Reshaping a minibinder against the ATP synthase epsilon chain

The target is the epsilon chain of ATP synthase from Planctomycetota, a small subunit of the enzyme's central stalk. The binding site is a face of strands and loops, with a hydrophobic middle and charged edges. The starting binder has 69 residues and lays two helices across it. Structures and effects on binding here are all computed, and none is measured.

Target sequence: MRVERAARFPLRFAPQSCGKGRVTKANTMSFTCAIVTPSDAILDTPASYASFEAWDGQQGVASGASAFLTKLGTGVVTVQTDGGASRVFVLDGGFAQMDGSRLTLLTEKAMEASGIDITAAERELADANAKVLGSGDRATTLDERAAIERAQRLARAKIMAAQAARK

Starting binder, the first lead: SEERRERERIIEEIIELLARMLRKIIKKIKDSNDDKDRMKYLSLLLMVLILLFEVFGIAAEEEAEEDDD

Modelled complex:
Amino acid sequence: MRVERAARFPLRFAPQSCGKGRVTKANTMSFTCAIVTPSDAILDTPASYASFEAWDGQQGVASGASAFLTKLGTGVVTVQTDGGASRVFVLDGGFAQMDGSRLTLLTEKAMEASGIDITAAERELADANAKVLGSGDRATTLDERAAIERAQRLARAKIMAAQAARK
Amino acid sequence: SEERRERERIIEEIIELLARMLRKIIKKIKDSNDDKDRMKYLSLLLMVLILLFEVFGIAAEEEAEEDDD
């Protein structure tokens, strides 16, 4: 049952730069960080650090992290690439899986901060806030409340990410 | 044990999310007319399937282990 079919595409495929020629322990290793939607892999790059919003709070991943699996909430994802760039995304749900060398964030909906229109995001927040105020005096289902709260969180995350990108 | 039940619920939710993503990717493969896009979606499908099998493996380990933390 140890059938290993090393997937060549686009997952963990390692042509071997396996020569760890350094005499010291490798303490500055990178991992691959990927952000994947049903439409596209919007990120797939070597990274030194990634931060994301798990369902139970913000978490960070550095090279050498143990394997893990967790559910994502709605929030900002920051990835520090090996090329020195810091890339910021907003993810709306999903999950994160780390296999020791590759962190994969799978989500149904993601966007990069550089493409976010902060004015539109502020309107989204205002619209969501208005739904809370208007709906609060009517019978609102738990599903409707959850959807409104998710929209608020998403809009706030977009504003935060866009502000970080505009500096 | 309540902690284990919470982890089991989270794992179930992740499996459901992966299943939804698989269905969406499969639909995109079926609807695709471009070989380049189809290859992209097939790559995504494979990635999600591998992750789904890894999640099933974790679920099986959680069920088999009765260790206290």

The first design is p.Glu6Phe/p.Ile10Val, in helix 1, where both original residues rest on target Trp55. Predicted affinity is essentially unchanged, and the lead stays. Phe6 keeps that contact while Val10 meets target Phe9, so this edge of the site seems permissive.

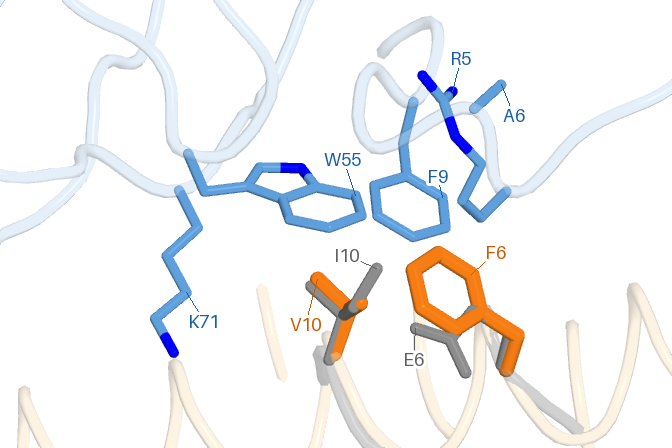
p.Glu6Phe/p.Ile10Val near target Phe9 and Trp55, with the old binder overlaid on the new pose; old side chains are gray, new ones orange and target residues blue. In every panel, a dashed line is a polar contact in that particular model; the text counts only contacts that most of the models share.

In p.Ile10Leu/p.Ile14Ala, Ile10 changes again, along with Ile14, which lies against target Leu69, Lys71 and Phe95. The model finds binding about as likely, and neither substitution is kept. The pose shifts: Leu10 reaches target Leu69, Thr70, Lys71 and Phe95, while Ala14 touches Phe95. Leucine may be covering surface that the smaller alanine vacates.

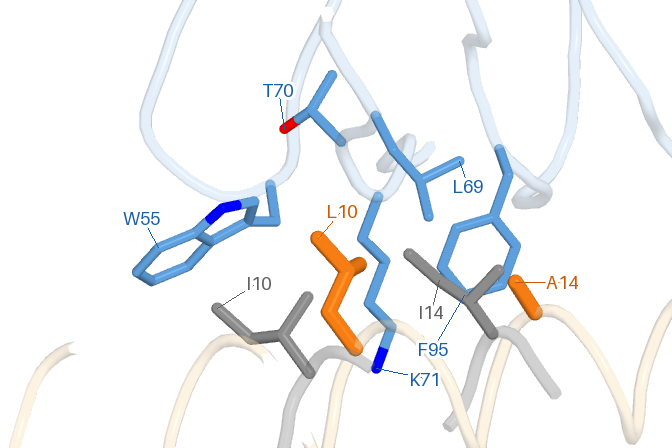
p.Ile10Leu/p.Ile14Ala with target Trp55, Leu69, Lys71 and Phe95.

Next comes p.Glu13His/p.Met21Asn/p.Met39Ala. In helix 1, Glu13 forms a salt bridge with target Lys71, and Met21 nestles among target Thr37, Pro38, Leu106 and Thr107; binder Met39 makes no lasting contact. Predicted affinity decreases sharply, and the design is dropped. The model cannot place it reliably. Losing a charge pair and putting an amide on a largely nonpolar patch could each contribute.

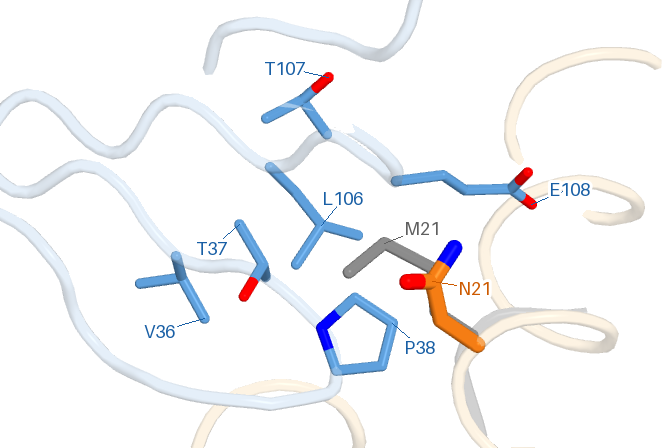
p.Met21Asn among target Thr37, Pro38, Leu106 and Thr107.

The design p.Leu51Val/p.Glu54Phe alters helix 2, where Leu51 touches target Phe95, Gln97 and Leu106, and Glu54 hydrogen-bonds to Gln97. Predicted affinity holds level, leaving the lead in place. Val51 still reaches Phe95 and Leu106, and Phe54 lies against Gln97, perhaps compensating for the lost hydrogen bond.

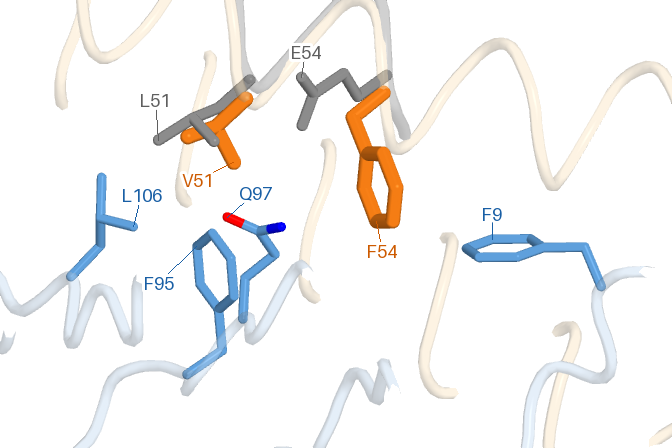
p.Leu51Val/p.Glu54Phe near target Phe95, Gln97 and Leu106, with the old binder overlaid on the new pose.

With p.Met21His/p.Leu44Thr, the methionine beside target Pro38 and Leu106 is replaced together with helix 2's Leu44, which leans on target Asp40. The pair is predicted to diminish binding and is set aside. His21 keeps methionine's neighbors, but Thr44 only grazes the target. Binder Arg20 also loses its salt bridge to target Glu108, and binder Lys40 its hydrogen bond to the target Ser39 backbone. The more polar side chains may seat the helices less well.

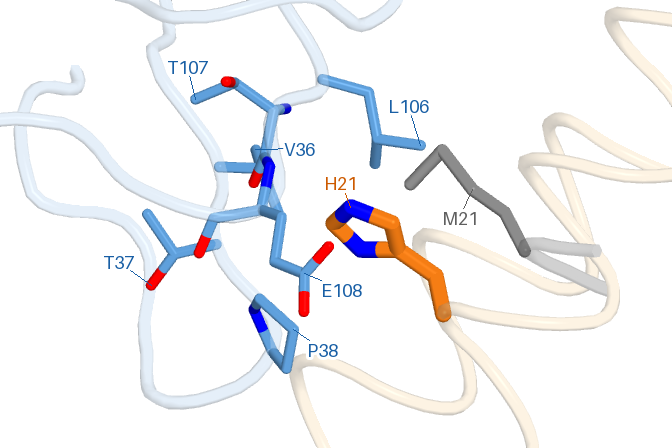
p.Met21His with target Thr37, Pro38, Leu106 and Glu108.

Aromatic rings enter in p.Lys28Tyr/p.Leu51Phe, replacing Lys28, which touches target Pro38 and Ser39, and Leu51, over target Phe95, Gln97 and Leu106. There is no clear predicted gain or loss, and the lead stands. Tyr28 keeps the same partners and Phe51 trades Phe95 for target Thr104, so both places appear to have spare room.

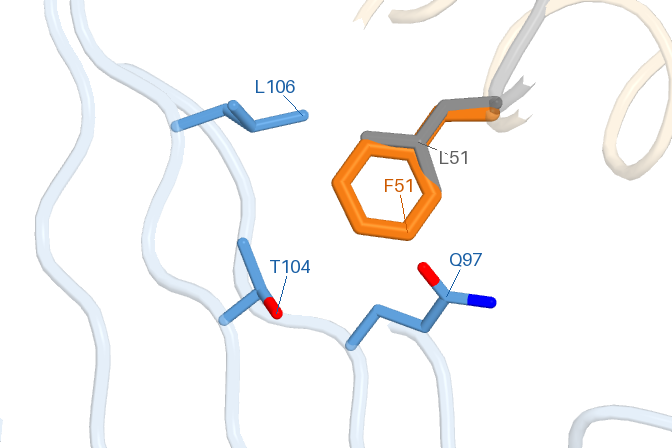
p.Leu51Phe beside target Gln97, Thr104 and Leu106, with the old binder overlaid on the new pose.

The design p.Lys28Ser/p.Met47Arg/p.Asp67Ala shortens that same lysine, replaces helix 2's Met47, which touches target Val36, and changes Asp67, which has no stable partner. Predicted affinity increases, and this becomes the current lead. Arg47 forms a salt bridge with target Asp44, despite the like charge of target Arg102 nearby. Neither Ser28 nor Ala67 holds a contact, making the new charge pair the likeliest explanation, though it is not tested alone.

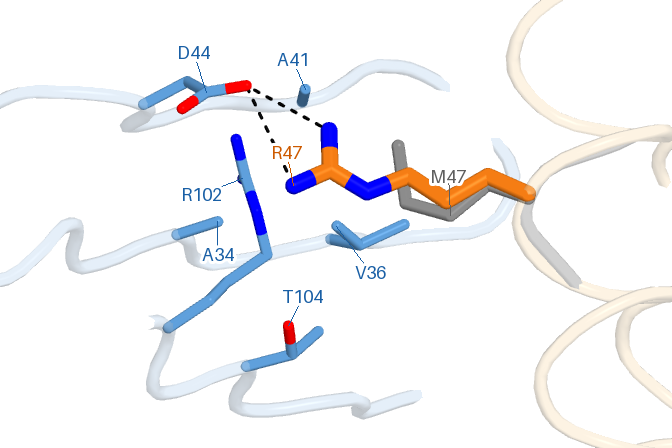
p.Met47Arg near target Val36, Asp44 and Arg102, with the old binder overlaid on the new pose.

On this lead, p.Glu13Lys/p.Arg20Gln/p.Lys40Glu changes the binder residues that pair with target Lys71, Glu108 and the Ser39 backbone, respectively. The result is a large predicted loss, and none is retained. No dependable pose emerges. Lys13 would face another positive charge, Gln20 cannot form a salt bridge, and Glu40 cannot donate lysine's hydrogen bond, so any of them may be responsible.

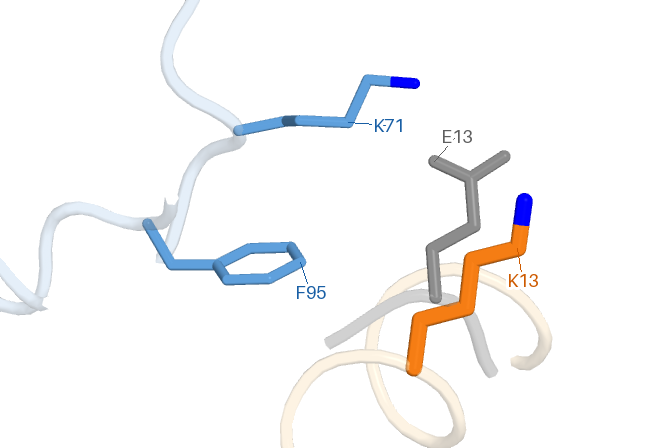
p.Glu13Lys beside target Lys71 and Phe95.

In p.Tyr41Lys/p.Leu51Gln, the outgoing Tyr41 rests on target Ser39, and Leu51 on target Gln97 and Leu106. Predicted affinity barely moves, so the current lead continues. Lys41 only brushes Ser39, Gln51 still touches Leu106, and binder Lys40 loses its hydrogen bond. That bond seems dispensable here, and position 51 evidently accepts a polar side chain.

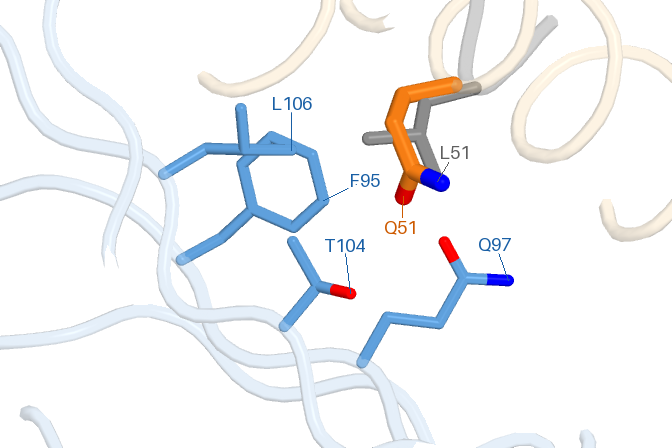
p.Leu51Gln with target Phe95, Gln97, Thr104 and Leu106.

The design p.Met21Val/p.Val48Phe/p.Ile58Tyr replaces Met21 on the target's Pro38 and Leu106 patch, Val48 just within reach of Leu106, and Ile58 against target Phe9. It is far less likely to bind, by the model, and is discarded. With no trustworthy pose, the cause is uncertain: valine may be too short for the patch, or the new rings may crowd the interface.

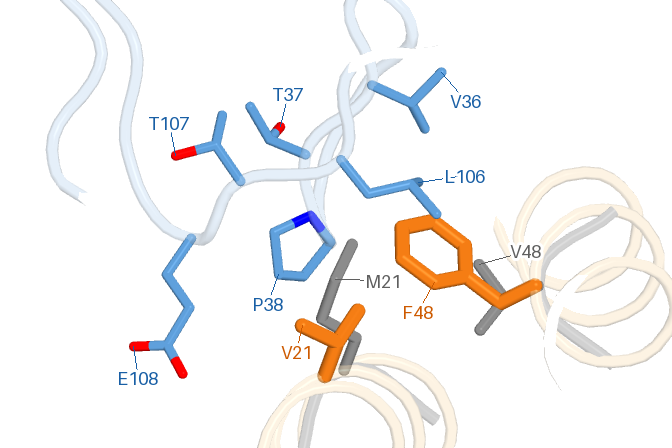
p.Met21Val/p.Val48Phe near target Val36, Pro38 and Leu106.

Charges move in p.Met21Arg/p.Arg47Met/p.Glu62Lys, which replaces the same methionine, the arginine paired with target Asp44, and Glu62, which skims target Phe9. Predicted affinity is much lower, and the lead is unchanged. The binder again has no reliable placement. A charge on the nonpolar patch is plausibly costly, and Met47 cannot keep the salt bridge.

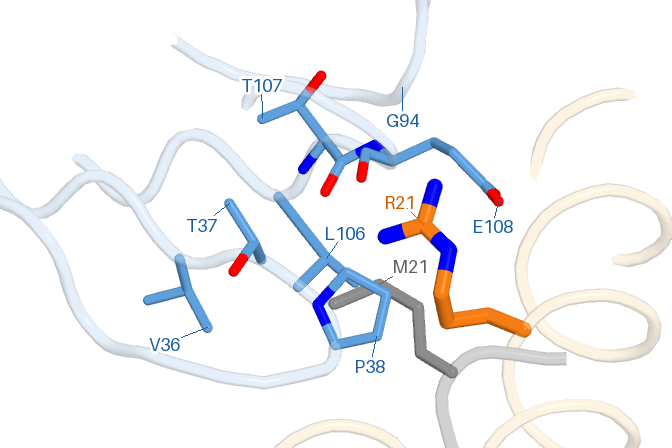
p.Met21Arg among target Pro38, Leu106, Thr107 and Glu108.

In p.Ile14Ala/p.Glu54Lys, Ile14 starts against target Leu69 and Phe95, while Glu54 now scarcely reaches target Gln97. The pair is predicted to boost binding and is carried forward. Lys54 forms a salt bridge with target Asp99. Ala14 keeps Phe95, which binder Ile10 and Glu13 now touch too, as though helix 1 settles closer. Since Ala14 brought no predicted gain alongside Leu10, the lysine may matter more, but the backgrounds differ.

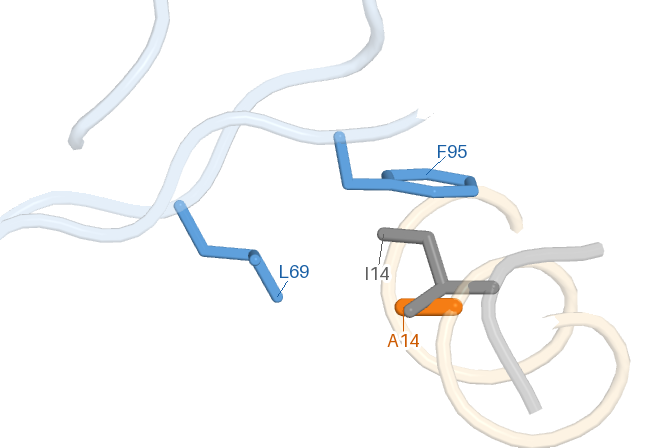
p.Ile14Ala beside target Leu69 and Phe95.

Then comes p.Glu13Val/p.Leu44Met/p.Arg47Lys. Glu13 pairs with target Lys71 and touches Phe95; Leu44 covers target Ser39, Asp40 and Ala41; and Arg47 touches target Val36 and pairs with Asp44. Predicted affinity decreases steeply, and the current lead remains. The model offers no settled pose. Because lysine preserves the charge at 47, suspicion falls more on the lost Glu13 salt bridge or the altered shape at binder position 44.

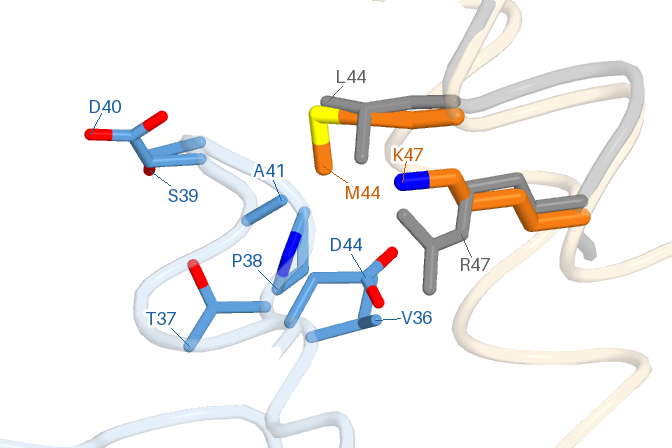
p.Leu44Met/p.Arg47Lys near target Ser39, Asp40, Ala41 and Asp44.

The design p.Glu3Tyr/p.Leu17Val/p.Lys40Pro changes Glu3, which has no regular contact, Leu17, which spans target Gly94, Phe95, Leu106 and Glu108, and Lys40, bonded to the target Ser39 backbone. Predicted affinity is lower, so it goes no further. Val17 reaches only Phe95, and neither Tyr3 nor Pro40 engages the target. Thinner packing is a likely cause, and proline may also disturb helix 2.

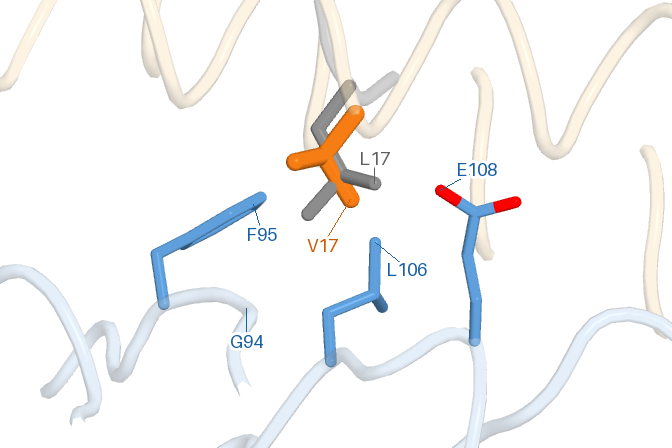
p.Leu17Val with target Gly94, Phe95, Leu106 and Glu108.

With p.Ile25Thr/p.Leu44Phe, both changes border one target loop: Ile25 sits on Pro38, and Leu44 on Ser39, Asp40 and Ala41. A large predicted loss follows, and both are rejected. Thr25 hardly meets Pro38, and Phe44 lies instead on target Val36, Thr37 and Pro38. Binder Lys24, Lys40 and Tyr41 all lose contacts with the loop, suggesting that the ring displaces it or that threonine supports it poorly.

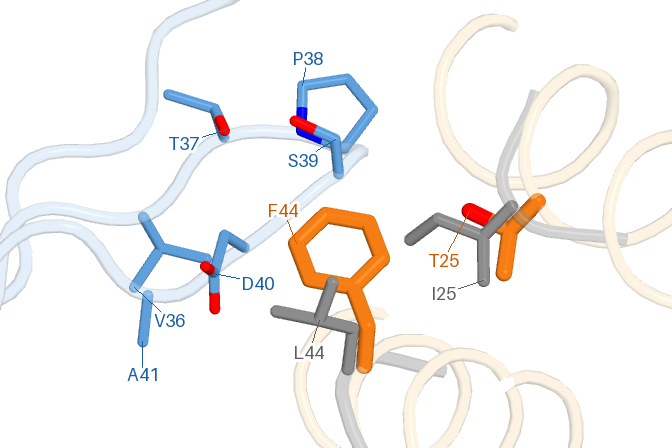
p.Ile25Thr/p.Leu44Phe along target Val36 to Ala41.

In p.Glu3Asp/p.Lys24Gln, Glu3 is clear of the target, whereas Lys24 lies on target Pro38 and pairs with Glu108. Predicted affinity stays about the same, as does the lead. Asp3 remains unengaged, while Gln24 keeps Pro38 and hydrogen-bonds to Glu108. A neutral donor may suffice while binder Arg20 is there to supply the charge.

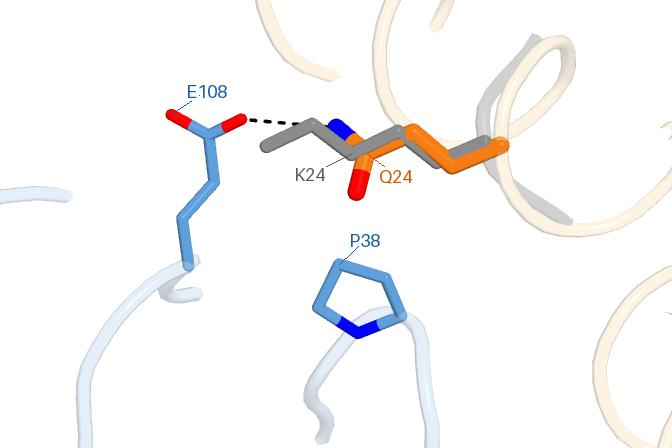
p.Lys24Gln beside target Pro38 and Glu108.

The design p.Met21Phe/p.Arg47Lys/p.Leu51Val replaces Met21, now on target Val36, Thr37, Pro38 and Leu106; Arg47, on target Val36 and paired with Asp44; and Leu51, on target Gln97 and Thr104. Predicted affinity is higher, and it takes over as the current lead. Phe21 extends methionine's coverage to target Thr107 and Glu108. Lys47 keeps the salt bridge and touches target Ala41, and Val51 adds target Leu106. A large nonpolar ring may fill the patch better than the polar or short residues tried earlier, although the credit cannot be separated.

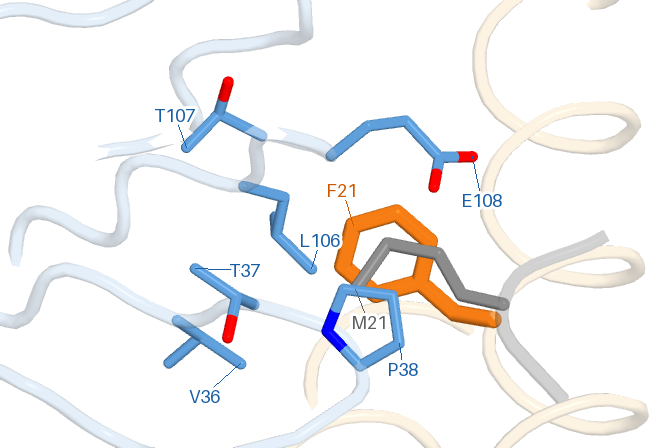
p.Met21Phe among target Val36, Thr37, Pro38, Leu106, Thr107 and Glu108.

That design is the best overall, with a confidently modelled interface and much higher predicted affinity than the start. It carries p.Ile14Ala/p.Met21Phe/p.Lys28Ser/p.Met47Lys/p.Leu51Val/p.Glu54Lys/p.Asp67Ala.

Final binder: SEERRERERIIEEAIELLARFLRKIIKSIKDSNDDKDRMKYLSLLLKVLIVLFKVFGIAAEEEAEEADD

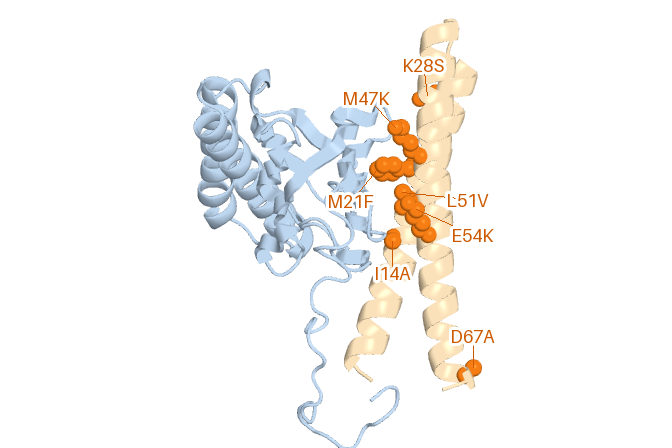
The final complex, with the target pale blue, the binder pale orange and side chains that differ from the start as orange spheres.

The predictions favor a nonpolar center, with binder Phe21 over target Pro38 and Leu106, Leu17 beside target Gly94 and Phe95, and Ile10 and a small Ala14 against target Leu69 and Phe95. Binder Ile25 and Leu44 hold the target loop from Pro38 to Asp40. Around this center, they favor complementary charges: binder Glu13 for target Lys71, Arg20 for target Glu108, lysine or arginine at 47 for target Asp44, and Lys54 for target Asp99. Binder position 51 accepts varied side chains, and 24 tolerates glutamine.

The predictions disfavor designs that remove the acid at binder position 13, put a polar or short residue at 21, shorten Leu17, or replace Leu44 with threonine, methionine or phenylalanine. Each of those substitutions came with others, so they mark likely hazards whose individual costs are unknown.